The target is mitochondrial glutaredoxin-related protein 5 from Heteroderinae.

Target sequence: MGPLLSSFCVPKSLVHSAPVVVFMKGTQQQPMCGFSRNVKLVLDLHHVPFRDFDVLEDEELRQGIKEFSEWPTIPQVYVNGKFIGGSDIVVQMHKDGEMGKFFDEEGIPSRFSDKFEPPNGGGGGEDGAGAAGGERQNKK

Starting binder sequence: QEEDEEEYEEEKYRLRKQLQFLFDILKELLRLFPGSPKIERYREIYAEARSQINYMSKRDLQDVIRFVNKIIQILIRMLQ

This is the structural model for those sequences.
């Protein structure tokens, strides 16, 4: 790479480095705060693999990801390059039973996705017609 | 060394109190706006930061205070 990218460009490439990316304090093997550990626990419960980045080892990353997301706390969770929230949001989505449906909509395999069927009309939420049948990305 | 640790903890206490005050303002301001994606994002930031306030380092407190102040300024301007 000839000219180096600015520090603001680094978070953009990192958030796309895997289908699920978590910026956290510590690593998924050794979370260094309870909020980071909670995100890991929820993702592990759903059997969703993720790429982690330890912001305690990189001060420019720690500042840059907060500016990139316009979100001032750690951890930060990204799915398919989109910021979805921190610890509270992820834990609340899990408690509300919404994580499986969310990962289905994002094309990410998860433990509970094939078992969540809302009792009233839940099976008919998507139009079956049209060319948009390609959002399902299995096997990753 | 003991004085340095007392000064650090005293500063964290002051910053925590400042942030609690800003949270009270932010909560009341947010009630004045109809739901929108932007307003909902600010509510989410408030909820997340409030859950973490007692576990924040001095650096975390300073960052969150700066961010919440910016949000408050934005909301005040939107009321004009």
């Amino acid at each position: 790479m000839g000219p180096l990218l600015s520090s603001f460009c680094v978070p953009k490439s990192l958030v796309h480095s895997a289908p699920v990316v978590v910026f956290m304090k510590g690593t998924q093997q050794q979370p260094m705060c309870g909020f980071s550990r909670n995100v890991k626990l929820v993702l592990d419960l759903h059997h969703v693999p993720f790429r982690d980045f330890d912001v305690l080892e990189d001060e420019e990353l720690r500042q840059g990801i907060k500016e990139f997301s316009e979100w001032p706390t750690i951890p930060q969770v990204y799915v398919n390059g989109k910021f979805i929230g921190g610890s509270d949001i992820v834990v609340q989505m899990h408690k509300d039973g919404e994580m499986g449906k969310f990962f289905d909509e994002e094309g990410i395999p998860s433990r509970f996705s094939d078992k969540f069927e809302p009792p009233n009309g839940g099976g008919g939420g998507e139009d079956g017609a049209g060319a948009a049948g390609g959002e399902r990305q299995n096997k990753k | 060394q003991e004085e340095d640790e007392e000064e650090y903890e005293e500063e964290k206490y002051r910053l925590r109190k400042q942030l609690q005050f800003l949270f009270d303002i932010l909560k009341e301001l947010l009630r004045l706006f109809p739901g929108s994606p932007k307003i909902e994002r600010y509510r989410e930031i408030y909820a997340e930061a409030r859950s973490q306030i007692n576990y924040m380092s001095k650096r975390d407190l300073q960052d969150v205070i700066r961010f919440v102040n910016k949000i408050i300024q934005i909301l005040i301007r939107m009321l004009q």

All structures and binding effects here are computed predictions, not laboratory measurements.

With E48L/R59N, the binder's predicted affinity for the target falls sharply, and no reliable complex emerges. In the parent, meaning the best design so far, E48 on helix 2 hydrogen-bonds to the backbone of target S87 and D88, while R59 on helix 3 forms a salt bridge with target E59. Leucine cannot make those hydrogen bonds and asparagine has no charge, so either substitution could be responsible.

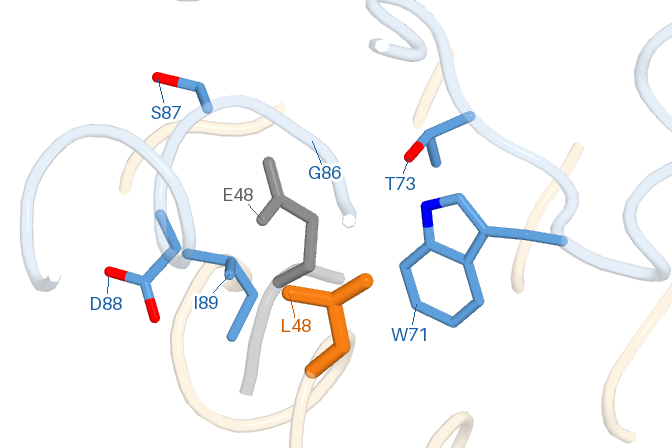
E48L near target W71, T73, S87 and D88, with the old side chain gray, the new one orange and target residues blue. Dashes in these pictures mark polar contacts in a single prediction; the text follows the consensus of the predictions, so the two can differ.

The interface of A47V/E48K/Q52H is likely far worse than the parent's, again with no dependable pose. Lysine might seem a good partner for target D88, but it cannot accept backbone hydrogen bonds as glutamate does. The binder also gives up Q52, which bonds to the backbone of target I74, and enlarges the peripheral A47, so the cause is unresolved.

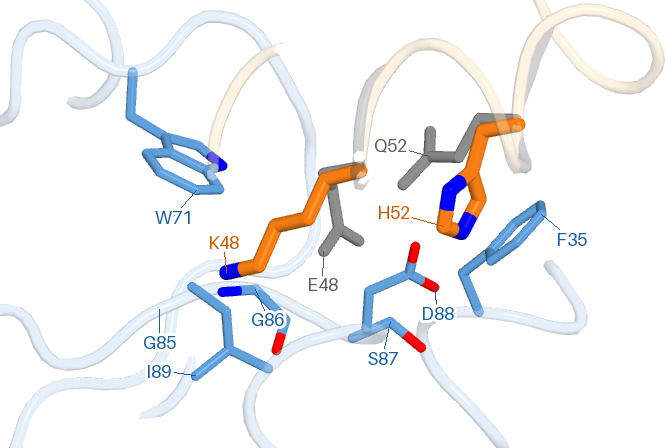
E48K/Q52H laid onto the parent's pose, near target F35, W71, S87 and D88.

If A47I/F67H goes ahead, the parent is expected to remain much the better binder. The variant has no convincing placement. Binder A47 only grazes target D88, whereas F67 on helix 3 lies against target E70, W71 and P72. A smaller, more polar ring plausibly suits that patch poorly, though isoleucine may contribute.

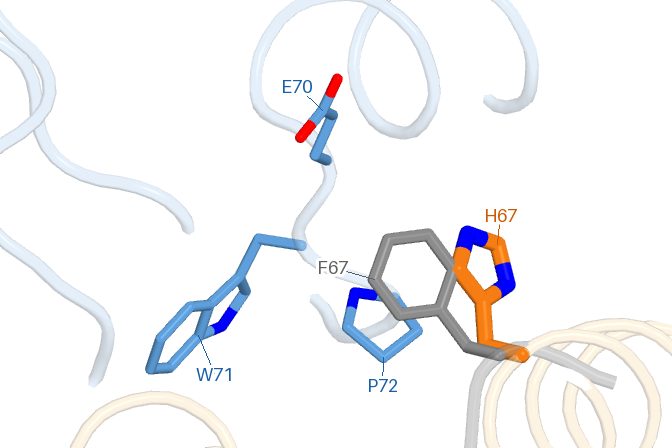
F67H beside target E70, W71 and P72.

E44A/F67I sharply lowers predicted affinity and leaves the pose uncertain. Alanine shortens a helix 2 side chain that rests on target W71 and I89. Isoleucine keeps binder position 67 hydrophobic, but a branched chain may be a poor replacement for a flat ring against tryptophan and proline.

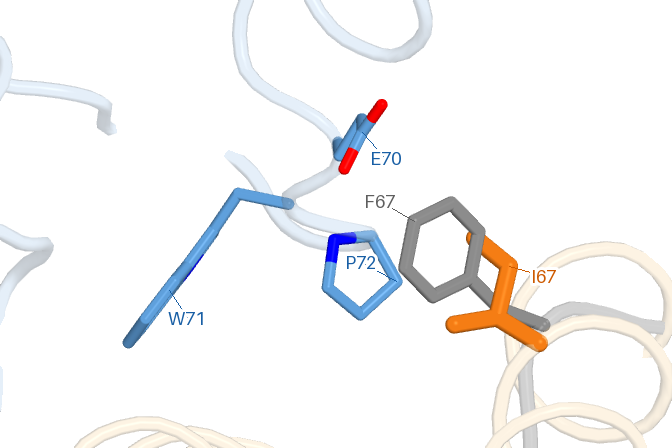
F67I beside target E70, W71 and P72.

For F33L/R41K/S57D, the modelled interface is better than the parent's, and this variant becomes the parent. In a binder loop, S57 hardly reaches target R62, but D57 forms a salt bridge with it. Binder K41 keeps arginine's hydrogen bond to the backbone of target S69 and its packing on W71, while losing F83. Position 33 makes no lasting contact with either side chain. The new charge pair is a plausible source of the gain, although it is not tested alone.

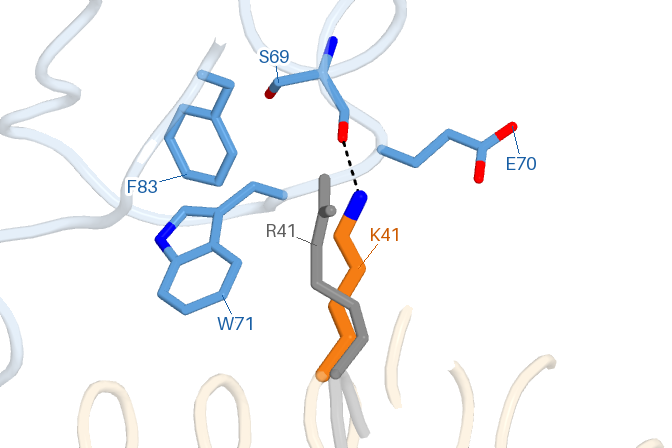
R41K near target S69, E70, W71 and F83.

With E44A/E48D, the parent is predicted to be outperformed, so both substitutions carry forward. Binder A44 still touches target W71. The shorter D48 keeps a hydrogen bond to the backbone of target D88, gains one to T73, and no longer shows glutamate's close approach to D88's negative charge. That relief may outweigh the lost contacts, including hydrogen bonds from position 48 to target S87 and from binder S51 to target D88. Since E44A is tolerated here, F67I looks the likelier cause of the previous failure with that substitution.

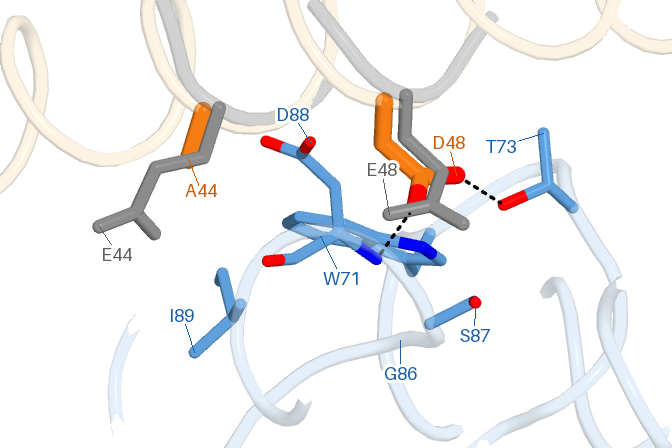
E44A/E48D near target W71, T73, D88 and I89.

Under K41A/D63E, computed affinity drops steeply. Binder A41 reaches neither target S69 nor W71, and E63, despite keeping its charge, loses the salt bridge to target K66. Elsewhere, binder D48 loses its backbone bond and nears the charge of target D88, while F67 leaves W71. The disturbance appears to spread across both helices.

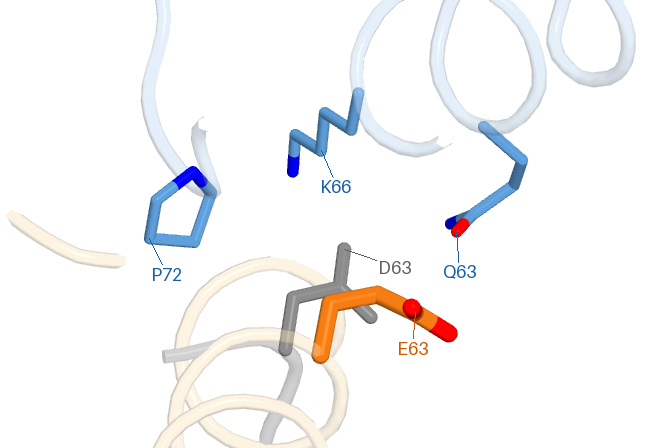
D63E near target Q63, K66 and P72.

The S51Y/R59K interface is likely about equal to the parent's, and the parent stays. Binder Y51 adds packing on target F35 and D88, where serine made little contact. Binder K59 keeps the salt bridge to target E59 and lies against R62. The extra contact brings no clear net benefit.

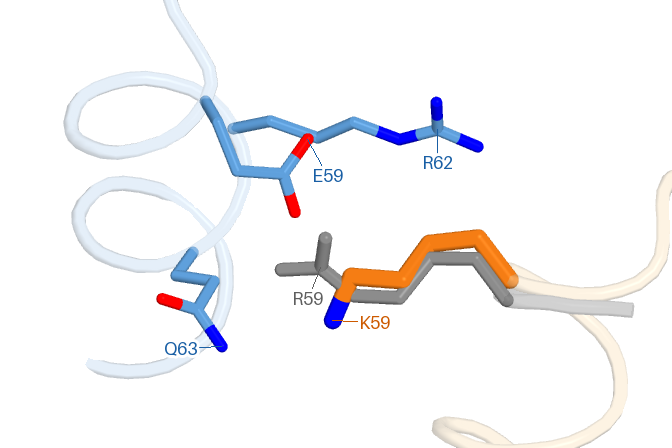
R59K near target E59, R62 and Q63.

If A44L/F67Y is adopted, the parent should remain the better binder in the model. Binder L44 reaches target I89 as well as W71. Y67 gains a hydrogen bond to the backbone of target K66 but loses phenylalanine's contact with W71. That trade may be unfavorable, or leucine may be too bulky.

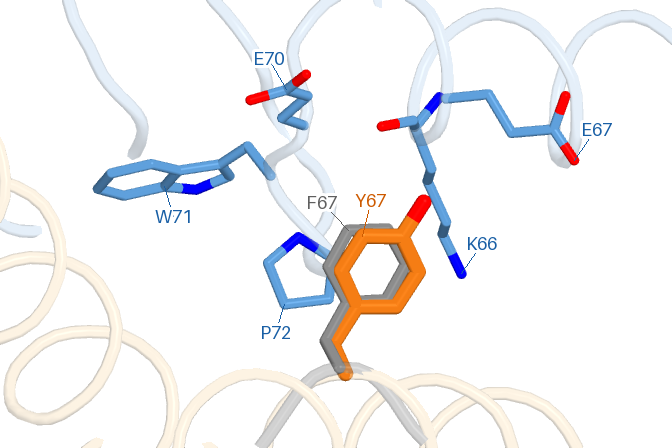
F67Y among target K66, E70, W71 and P72.

With A49E/Q52M, predicted affinity falls a long way, and the binder finds no reliable pose. Methionine could still lie against target F35, but it lacks the amide that bonds binder Q52 to the backbone of target I74. Glutamate also puts bulk and charge where binder A49 only brushes target T73. Either could upset the fit.

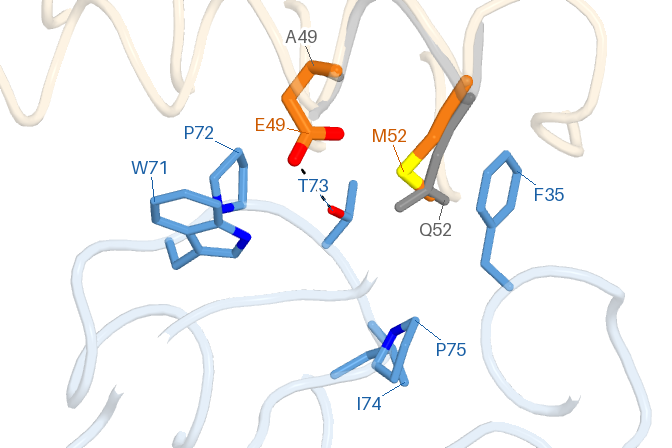
A49E/Q52M near target F35, T73 and I74.

A49V/D63A likely gives a much poorer interface than the parent's. Binder V49 remains marginal, and A63 cannot form the salt bridge with target K66. Binder V64 comes off target P72, and D48 again trades its backbone bond for proximity to target D88's charge. Both replacements of D63 so far share that shift, suggesting that this aspartate helps hold the binder in register.

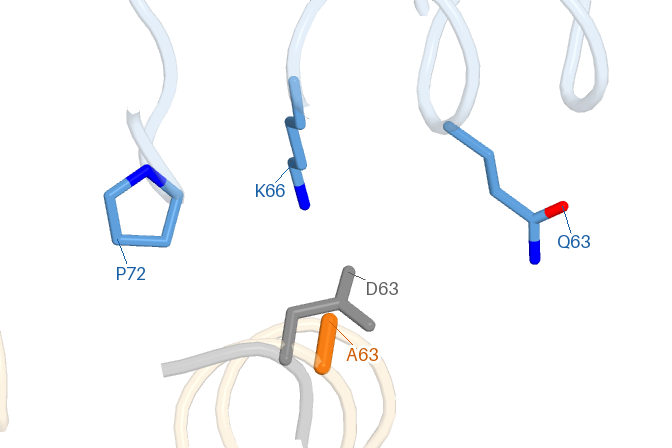
D63A near target Q63, K66 and P72.

With A47L/D48E/R66Y in place, the parent is predicted to be roughly matched, and it is retained. Binder E48 recovers its broader contacts and its bond to the backbone of target S87, but also the nearby like charge of D88. Binder S51 regains its hydrogen bond, while F67 loses target W71. L47 stays peripheral, and Y66 gives up binder R66's salt bridge to target E67. Gains and losses may cancel.

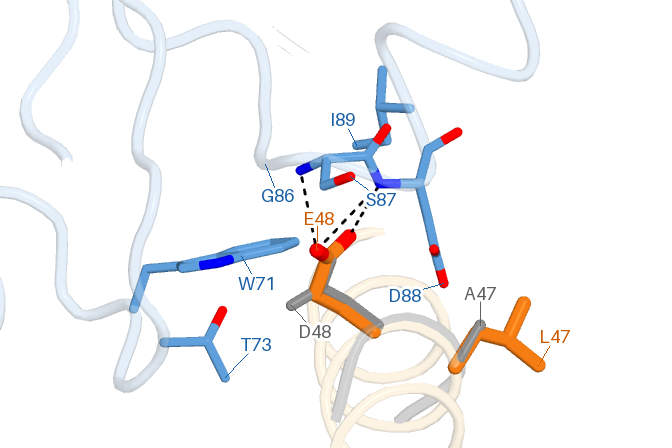
A47L/D48E near target W71, T73, S87 and D88.

D63E/F67K brings a large fall in predicted affinity, with no trustworthy pose. It alters the binder aspartate paired with target K66 and replaces the ring on target W71 and P72 with a flexible, charged chain. Both positions feature in earlier setbacks, and their effects cannot be separated here.

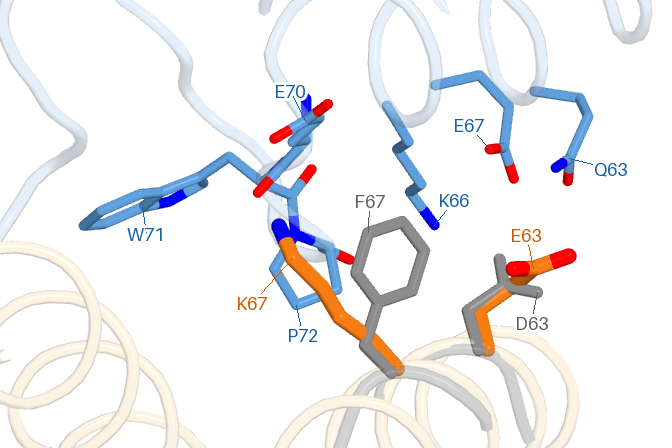
D63E/F67K laid onto the parent's pose, near target K66, E70, W71 and P72.

The interface of A44V/R59K is likely far worse than the parent's. Binder V44 adds contact with target I89, but K41 loses W71, and K59 rests on target R62 without bridging to E59. Lysine kept that bridge alongside S51Y, so the branched valine may be shifting the binder, though this is only an inference.

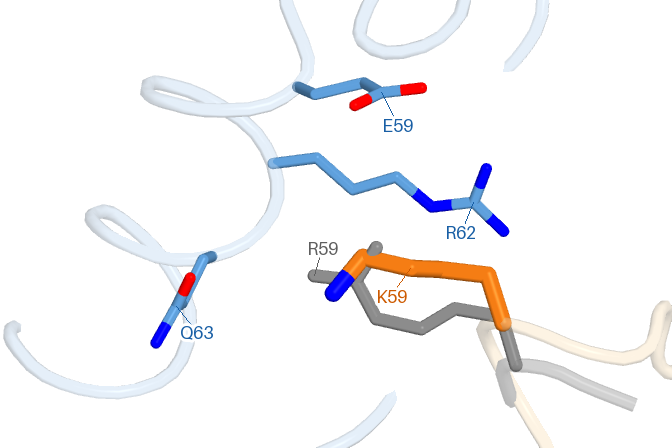
R59K beside target E59, R62 and Q63.

If S51H/R59Q goes ahead, the parent is predicted to be surpassed, and the variant takes its place. Binder H51 hydrogen-bonds to target D88, restoring a link that serine had lost. Binder Q59 exchanges the salt bridge with target E59 for a hydrogen bond and packs on R62. Being neutral, it also avoids arginine's likely repulsion from target K66. Either substitution, or both, may help.

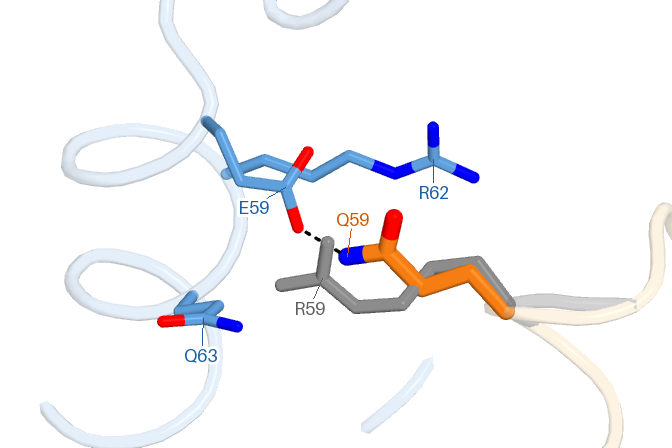
R59Q near target E59, R62 and Q63, with the old binder laid onto the new pose.

With H51R/Q59R, predicted affinity falls, and the parent stays. The two binder arginines form salt bridges with target D88 and E59, and R59 also hydrogen-bonds to target Q63. However, R59 again sits near the positive charge of target K66. That repulsion, or the cost of ordering two long side chains, may outweigh the new pairs.

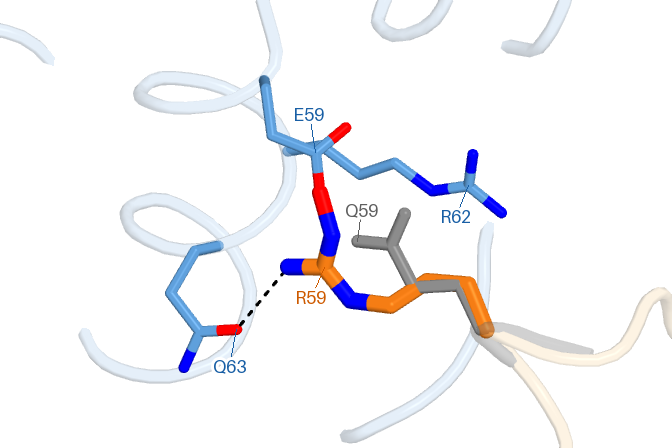
Q59R near target E59, R62 and Q63.

The best design overall carries F33L/R41K/E44A/E48D/S51H/S57D/R59Q. It is predicted to bind far better than the starting binder, with a confidently modelled interface.

Final binder sequence: QEEDEEEYEEEKYRLRKQLQFLFDILKELLRLLPGSPKIEKYRAIYADARHQINYMDKQDLQDVIRFVNKIIQILIRMLQ

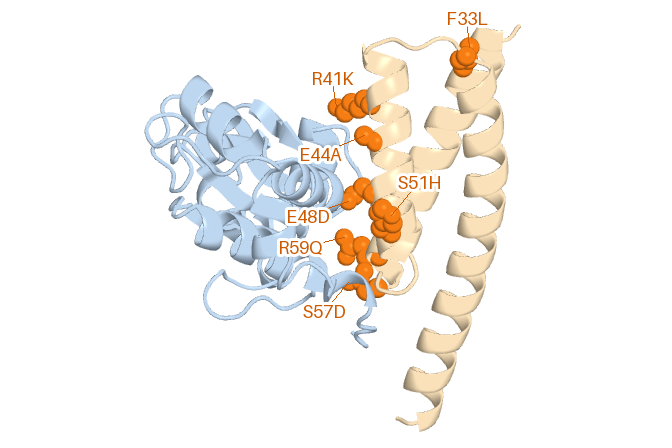
The final complex, with the target pale blue, the binder pale orange and side chains that differ from the start as orange spheres.

The predictions favor a binder that covers target W71 and P72 with phenylalanine at 67, supported by I45, V64 and a small alanine at 44. Around this patch, they favor polar groups that reach the target's backbone: lysine at binder 41 for S69, a short acid at 48 for D88, and glutamine at 52 for I74. Binder Q52 and Y55 also cover target F35.

Binder aspartates at 57, 60 and 63 suit the target's basic K25, R62 and K66. Opposite target D88 and E59, the preferred pair is histidine at binder 51 and glutamine at 59, ahead of two arginines.

The substitutions to avoid are those that replace binder F67, Q52 or D63, remove the acid at 48, strip the side chain from 41, or enlarge A44. Each is seen only alongside other changes, so these cautions are inferences, strongest where setbacks recur, as at 63 and 67.